Client: The target is a thioredoxin family protein from Flavobacterium, possibly just one domain of it: MNKTLLFLLFIFSGYLHAQGVEWKTNINDAIVLSSKTRKPMLILFTANNLDRELQSQVFNTYDFTDWAKKEVILVRLDLSDSALDEQTKEDNMKLKNAFGVNQIPTVCYTKANFRNNKTTFQFMGKVIYDHKGLRSWMNQSENVLNHEEITD

The starting binder is a 121-residue nanobody: QVQLVESGGGLVQAGGSLRLSCAASGFTISNYEAHWYRQAPGKEREWVAAINSDGSSTHYADSVKGRFTISRDNAKNTVYLQMNSLKPEDTAVYYCNVFGRVGPGLFEDYWGQGTQVTVSA

Predicted structure:
């Protein structure tokens, strides 16, 4: 095996890590996958690129990407996207209102179970970026995900 | 058994009217917002109309504004879609959907099986 081939394999491996996680933009696709895999959804509500800092400081990091592949279904709901059809806009607003999202960007964590034309959402909580970087954000997210109780 | 069942579809000539009903059984819809959707053959499902849980607020897709009216009767556990001035492009399967909170942090989203509306030229 020549050194050129080994170098290409190393570049290809690094490239695959950088592409490691898909953000869904349709909540219905995410619900089906969450139900099938039994992973909670991480739902980012955003508009007007207001999630840029959160993207650069958290979501674009290797540690977040590696964690997300294992633990969640990633969903990005852009409330300012004028190309969205009326159904998608209505579906996004339905969840935004239900989860009490009053500022953006906000991340909501929820489990979904789809069976017999019924979806049940188990809302776990929300995280608002505190501008303190990856560790702070991940600690808050893990606190939400490890809260297993539904209260009255 | 928990069900959401649409009825009132059928064949009608252009310019005609139909009233769709969506009856819930096995659960009460008064806590739920309700929606109508439709899907024409070979197309993606599209949203048509929405009404909040007490009926005080409605909104509509641009393609049906002024022609369709969503309403509800919570005492009868039923949602309605009055469709007037029907056009051939309104031909679709119409689906009822309800969404609501059923407990702390718990939300349910139900879909009916649909009713066919066919509008002939």

How does it sit?

Consultant: All structures and binding effects here are computed, not measured. Numbering is sequential along each chain, not by an antibody scheme.

The binder's CDR3 runs along a target strand, with Gly105, Phe107 and Asp109 making backbone hydrogen bonds to target Phe123, Phe121 and Thr119. Binder Phe99 and Phe107 rest on a hydrophobic patch around target Ala98 and Phe121, while binder Glu108 and Asp109 form salt bridges with target Lys118 and Lys94. CDR1, CDR2 and the framework meet a helix bearing target Glu86, Gln87 and Glu90.

Each variant carries one binder mutation and is compared with the parent, the best design so far.

Client: What does aspartate 109 to histidine do?

Consultant: It is computed to be strongly unfavorable. This CDR3 aspartate pairs with target Lys94 and bonds through its backbone to target Thr119; with histidine, no reliable pose emerges. A bulkier ring without the negative charge probably suits this spot poorly.

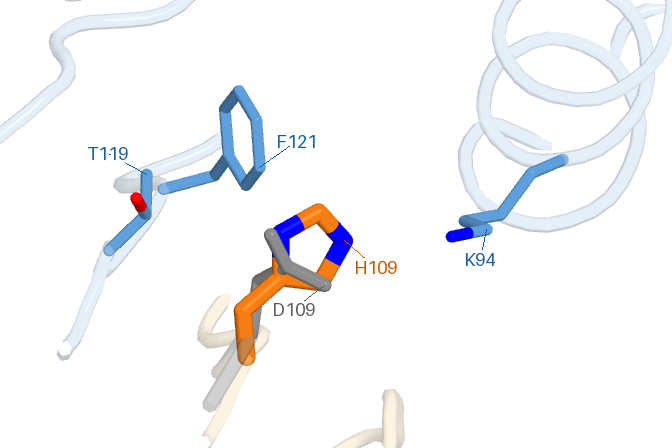
Aspartate 109 to histidine near target Lys94, Thr119 and Phe121, with the old side chain gray, the new one orange and target residues blue. The close-ups each come from a single predicted structure, whose polar contacts are dashed; the text follows the consensus of the predictions, so the two can differ.

Client: And proline 104 to asparagine?

Consultant: That is computed to be neutral, so the parent stays. The CDR3 proline only grazes target Ile150 and Thr151, and asparagine makes no lasting contact, suggesting little depends on that touch.

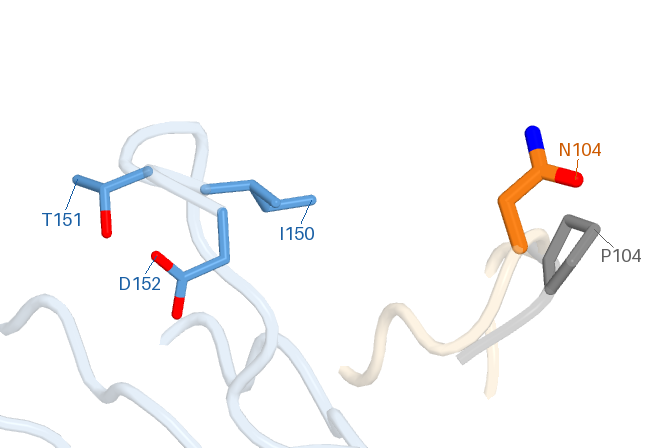
Proline 104 to asparagine, with target Ile150, Thr151 and Asp152.

Client: What about glutamate 33 to glutamine?

Consultant: The mutation is computed to be favorable, and this variant becomes the parent. In CDR1, the glutamate lies against target Lys94 but close to the like charge of target Glu90. Glutamine keeps the packing and hydrogen-bonds to the Lys94 backbone, so relieved repulsion and the added bond plausibly both help.

Elsewhere, binder His35 gains a hydrogen bond to target Glu90, and binder Glu108 now lies against target Thr120. Binder Tyr37 stops packing against target Gln87, and binder Trp111 loses its backbone bond to target Asn117.

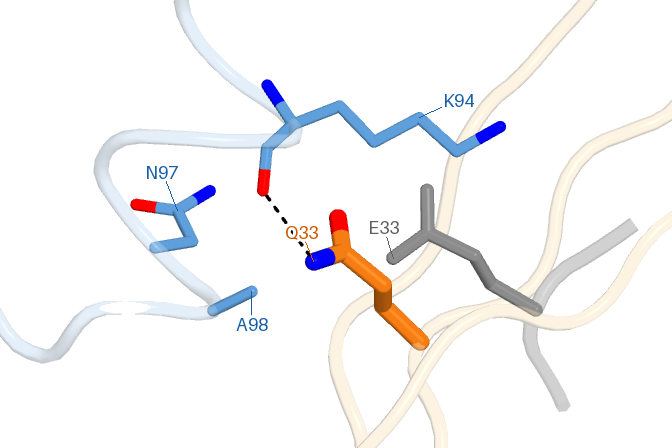
Glutamate 33 to glutamine, with target Lys94, Asn97 and Ala98.

Client: How does glutamine 33 to phenylalanine fare?

Consultant: It is computed to be very unfavorable, and the binder has no dependable placement. Phenylalanine cannot make glutamine's hydrogen bond to the target Lys94 backbone, and its ring may be too bulky here.

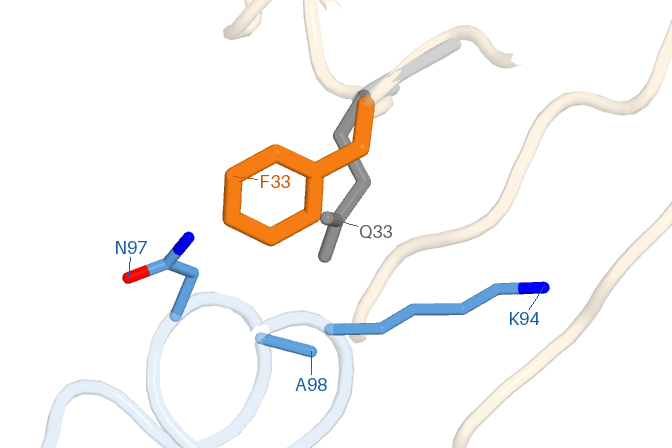
Glutamine 33 to phenylalanine, overlaid on the parent's pose, with target Lys94, Asn97 and Ala98.

Client: Histidine 35 to tyrosine?

Consultant: This one is computed to be unfavorable. Both rings at this CDR1 position lie against target Glu90 and Lys94, but tyrosine lacks histidine's hydrogen bond to Glu90. Binder Gln33 also loses its contacts with Lys94, so the longer side chain seems to disturb its neighbor.

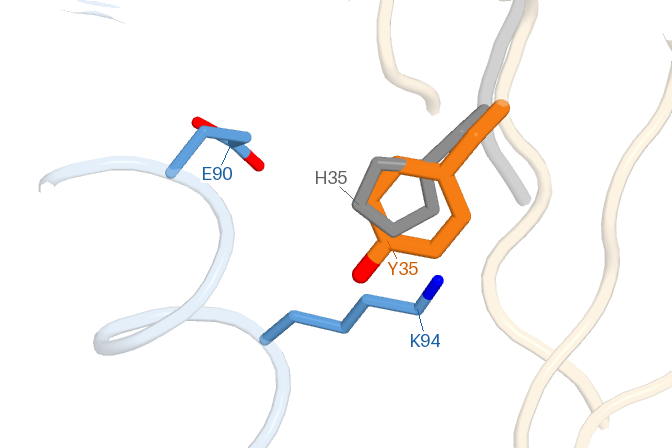
Histidine 35 to tyrosine, with target Glu90 and Lys94.

Client: What happens with glutamate 108 to aspartate?

Consultant: The change is computed to be strongly unfavorable. The CDR3 glutamate lies along target Lys118 and Thr120, forming a salt bridge with the first and a hydrogen bond with the second. Aspartate yields no convincing pose. It keeps the charge but is one carbon shorter, so reach probably matters.

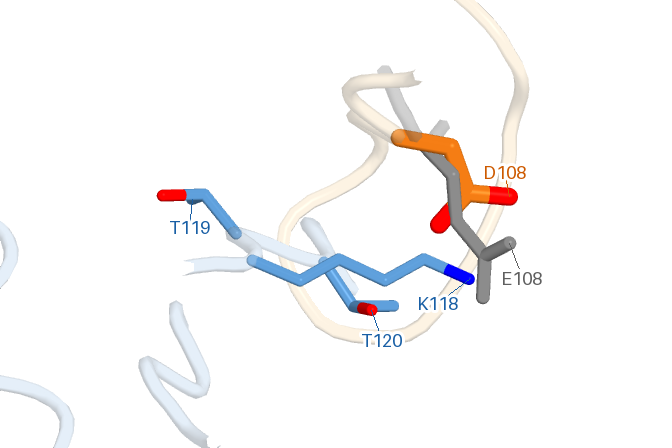
Glutamate 108 to aspartate, overlaid on the parent's pose, with target Lys118, Thr119 and Thr120.

Client: And tyrosine 110 to alanine?

Consultant: That is computed to be unfavorable. The tyrosine, at the end of CDR3, leans on target Lys118, while alanine makes no persistent contact. An aromatic ring can cover a lysine's hydrocarbon stem, which a methyl group is presumably too small to do.

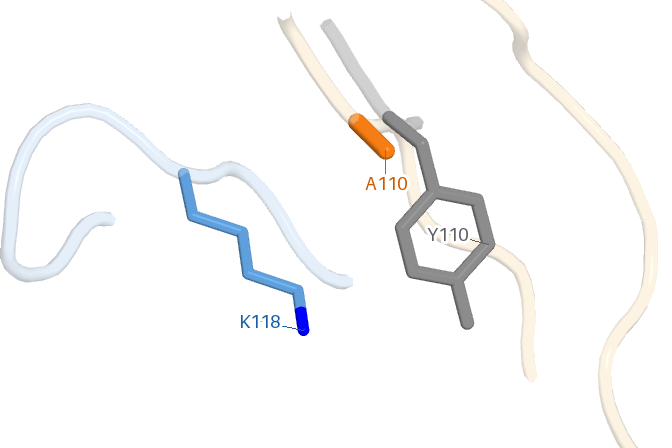
Tyrosine 110 to alanine, with target Lys118.

Client: What about phenylalanine 107 to tryptophan?

Consultant: Tryptophan is computed to be very unfavorable. In the parent, this CDR3 phenylalanine nestles against target Ala98, Phe99, Phe121 and Phe123. Tryptophan keeps the backbone bond to Phe121 and most of the packing, but loses Phe123. Binder His35 also loses its bond to target Glu90, while binder Tyr37 regains contact with target Gln87. The larger ring may shift how the whole binder sits.

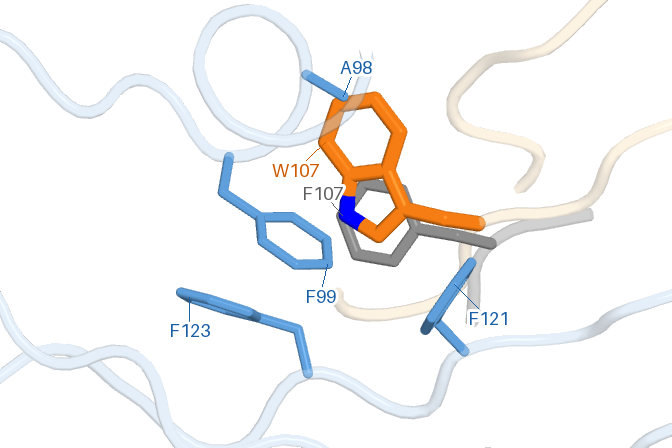
Phenylalanine 107 to tryptophan, with target Ala98, Phe99, Phe121 and Phe123.

Client: Arginine 101 to threonine?

Consultant: It is computed to be strongly unfavorable. Neither residue at this CDR3 position touches the target consistently, so the contacts offer no explanation.

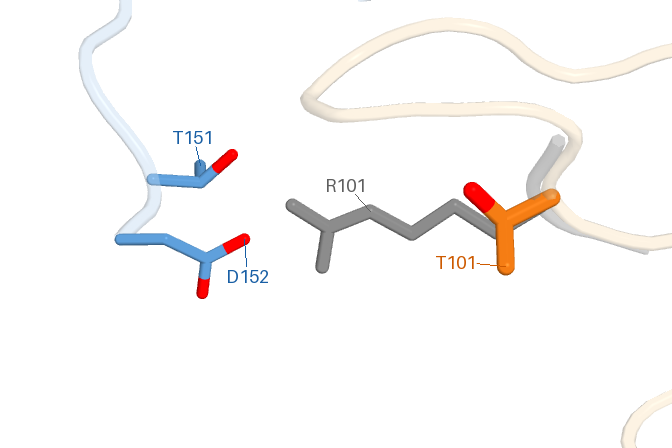
Arginine 101 to threonine, with target Thr151 and Asp152.

Client: How about tyrosine 32 to phenylalanine?

Consultant: This is computed to be favorable, and it joins Gln33 in the new parent. Neither ring has a stable target contact. Removing the hydroxyl might affect how CDR1 settles, but the contacts do not reveal the reason.

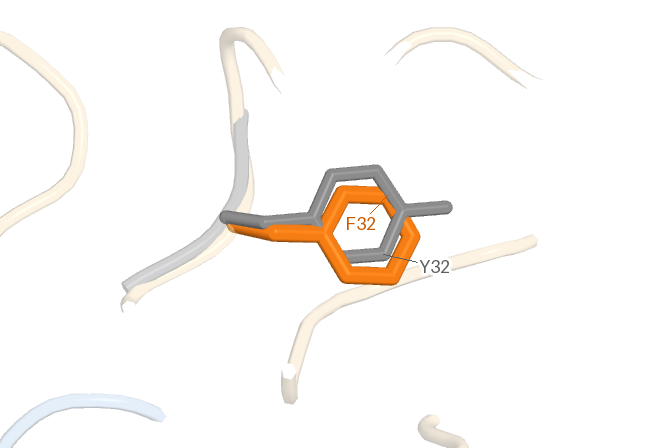
Tyrosine 32 to phenylalanine, with no target residue close enough to be drawn.

Client: What does the binder's phenylalanine 99 to histidine do?

Consultant: It is computed to be highly unfavorable. This CDR3 ring sits against target Lys94, Leu95, Ala98 and Phe121, and with histidine the complex has no trustworthy pose. A smaller, polar ring is probably a poor match for that largely hydrophobic surface.

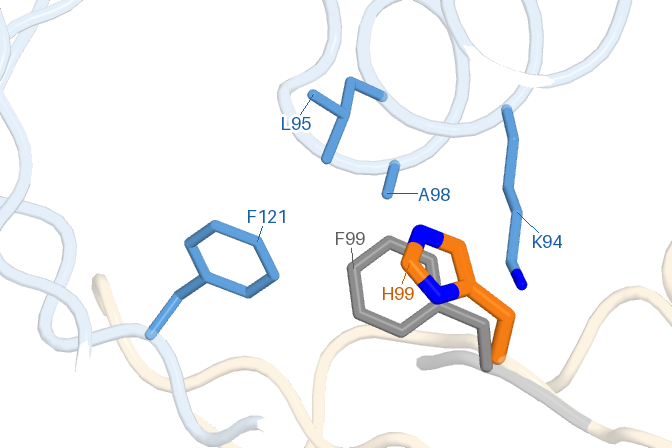
Binder phenylalanine 99 to histidine, overlaid on the parent's pose, with target Lys94, Leu95, Ala98 and Phe121.

Client: And arginine 101 to glutamine?

Consultant: The effect is computed to be neutral, so arginine stays. Neither side chain holds a target contact. Since glutamine is tolerated, losing the positive charge seems unlikely to explain the threonine result. Threonine's short, branched shape might instead strain the loop.

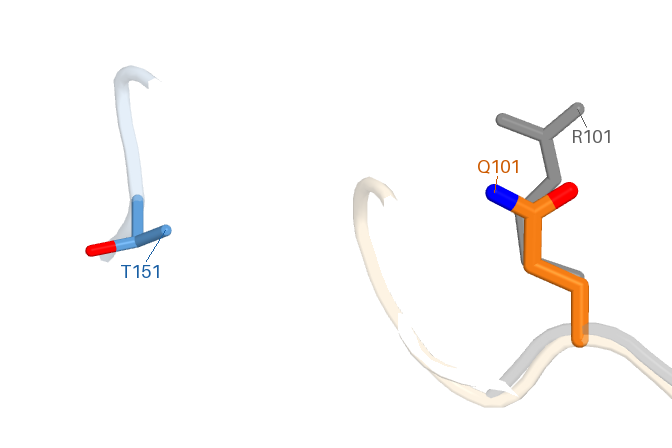
Arginine 101 to glutamine, with target Thr151.

Client: Glutamine 33 to histidine?

Consultant: That is computed to be strongly unfavorable. Glutamine's packing and hydrogen bond with target Lys94 disappear, and histidine merely brushes target Asn97 and Ala98. Together with phenylalanine, this suggests the site prefers a slim, flexible amide to a ring, even a polar one.

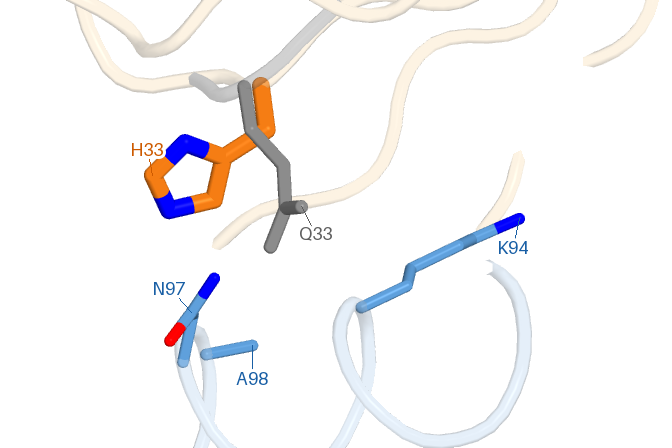
Glutamine 33 to histidine, with target Lys94, Asn97 and Ala98.

Client: What about glycine 105 to isoleucine?

Consultant: Isoleucine is computed to be unfavorable. It keeps this CDR3 position's backbone bond to target Phe123 and adds packing against target Gln122, so the contacts do not account for the loss. The loop may need a backbone shape that glycine adopts more easily.

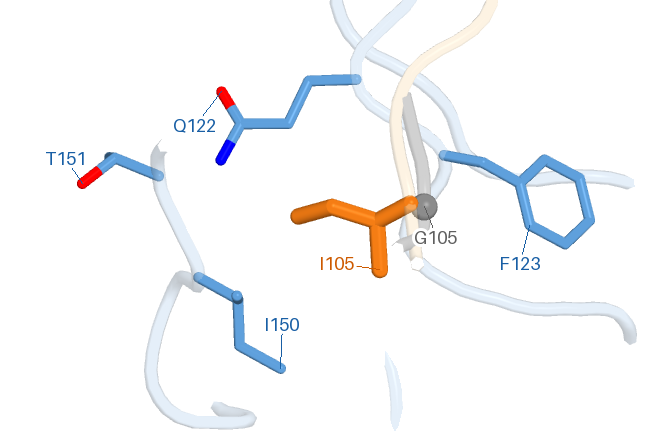
Glycine 105 to isoleucine, with target Gln122, Phe123, Ile150 and Thr151.

Client: How does phenylalanine 107 to glutamate fare?

Consultant: It is computed to be very unfavorable, leaving no well-defined pose. A carboxylate replaces the ring that covers target Ala98, Phe99, Phe121 and Phe123, and burying a charge among those nonpolar groups is likely costly.

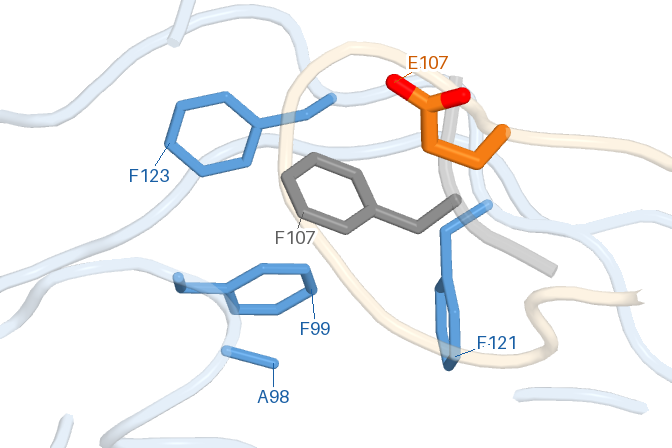
Phenylalanine 107 to glutamate, with target Ala98, Phe99, Phe121 and Phe123.

Client: And phenylalanine 107 to leucine?

Consultant: This swap is computed to be neutral, and the parent keeps phenylalanine. Leucine touches the same target residues and preserves the backbone bond to target Phe121. Taken with tryptophan and glutamate, it suggests the site needs a hydrophobic side chain of moderate size, aromatic or not.

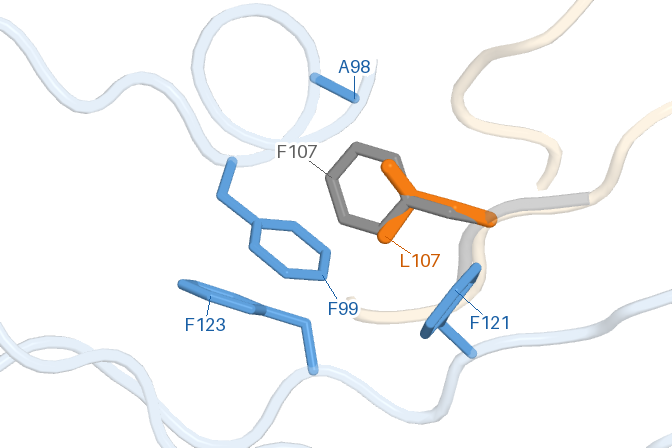
Phenylalanine 107 to leucine, with target Ala98, Phe99, Phe121 and Phe123.

Client: What happens with aspartate 109 to alanine?

Consultant: The mutation is computed to be strongly unfavorable. In the current parent, the aspartate bonds to the target Thr119 backbone through both its own backbone and its side chain. Alanine keeps only the backbone bond. With histidine also poorly tolerated, the compact carboxylate itself appears important.

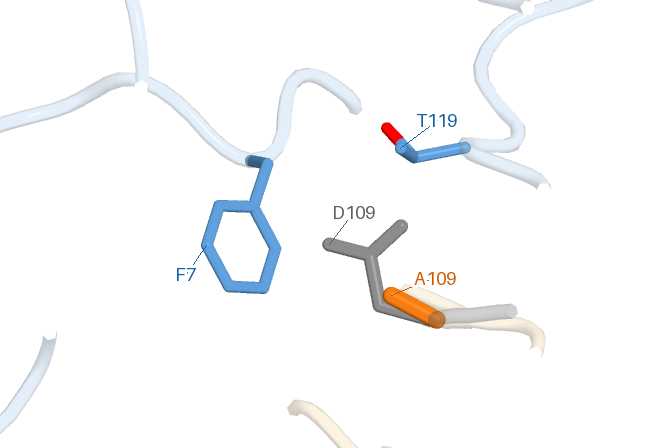
Aspartate 109 to alanine, with the parent overlaid on the variant's pose, showing target Phe7 and Thr119.

Client: Glutamate 108 to histidine?

Consultant: It is computed to be unfavorable. Glutamate's salt bridge to target Lys118 and hydrogen bond to target Thr120 are gone, and histidine only skims those residues and target Thr119. Alongside the aspartate result, this points to a need for both charge and length.

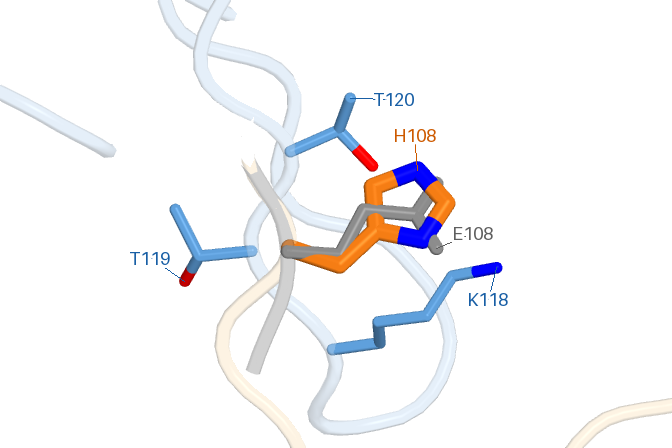
Glutamate 108 to histidine, with target Lys118, Thr119 and Thr120.

Client: Which design comes out best overall?

Consultant: The one carrying glutamate 33 to glutamine and tyrosine 32 to phenylalanine. It is computed to be much more favorable than the start, with a confidently modelled interface. Its sequence is: QVQLVESGGGLVQAGGSLRLSCAASGFTISNFQAHWYRQAPGKEREWVAAINSDGSSTHYADSVKGRFTISRDNAKNTVYLQMNSLKPEDTAVYYCNVFGRVGPGLFEDYWGQGTQVTVSA

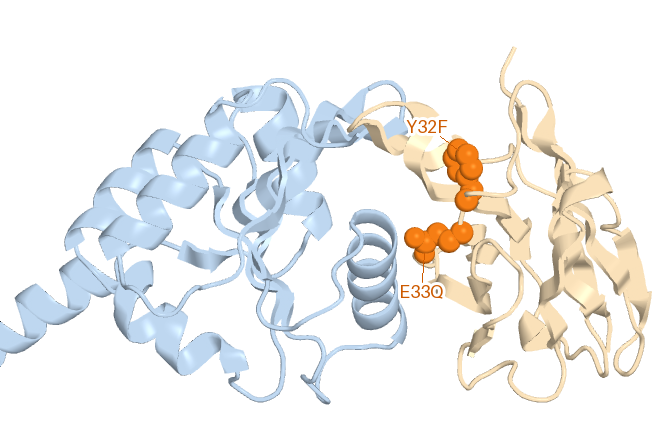
The whole final complex, with the target pale blue, the binder pale orange and the side chains that differ from the start as orange spheres.

Client: So what does this target want from a binder?

Consultant: The predictions favor a CDR3 that pairs backbone to backbone with the target strand from Thr119 to Phe123. The target's hydrophobic patch around Ala98 and Phe121 is best covered by binder Phe99 and by phenylalanine or leucine at binder position 107. Binder Glu108 supplies a long acidic side chain for target Lys118 and Thr120, binder Asp109 a short one for the target Thr119 backbone, and binder Tyr110 a ring against Lys118.

Facing target Glu90 and Lys94, the predictions favor neutral glutamine at binder position 33 and hydrogen-bonding histidine at 35. Binder Trp47 and His59 also meet that helix, though no variant tests them. For less clear reasons, phenylalanine is preferred at binder position 32, glycine at 105, and arginine or glutamine over threonine at 101.

In the binder, the predictions argue against an acid or a ring at 33, tyrosine at 35, a polar ring at 99, charge or extra bulk at 107, shortening the acid at 108, and removing the acid at either 108 or 109.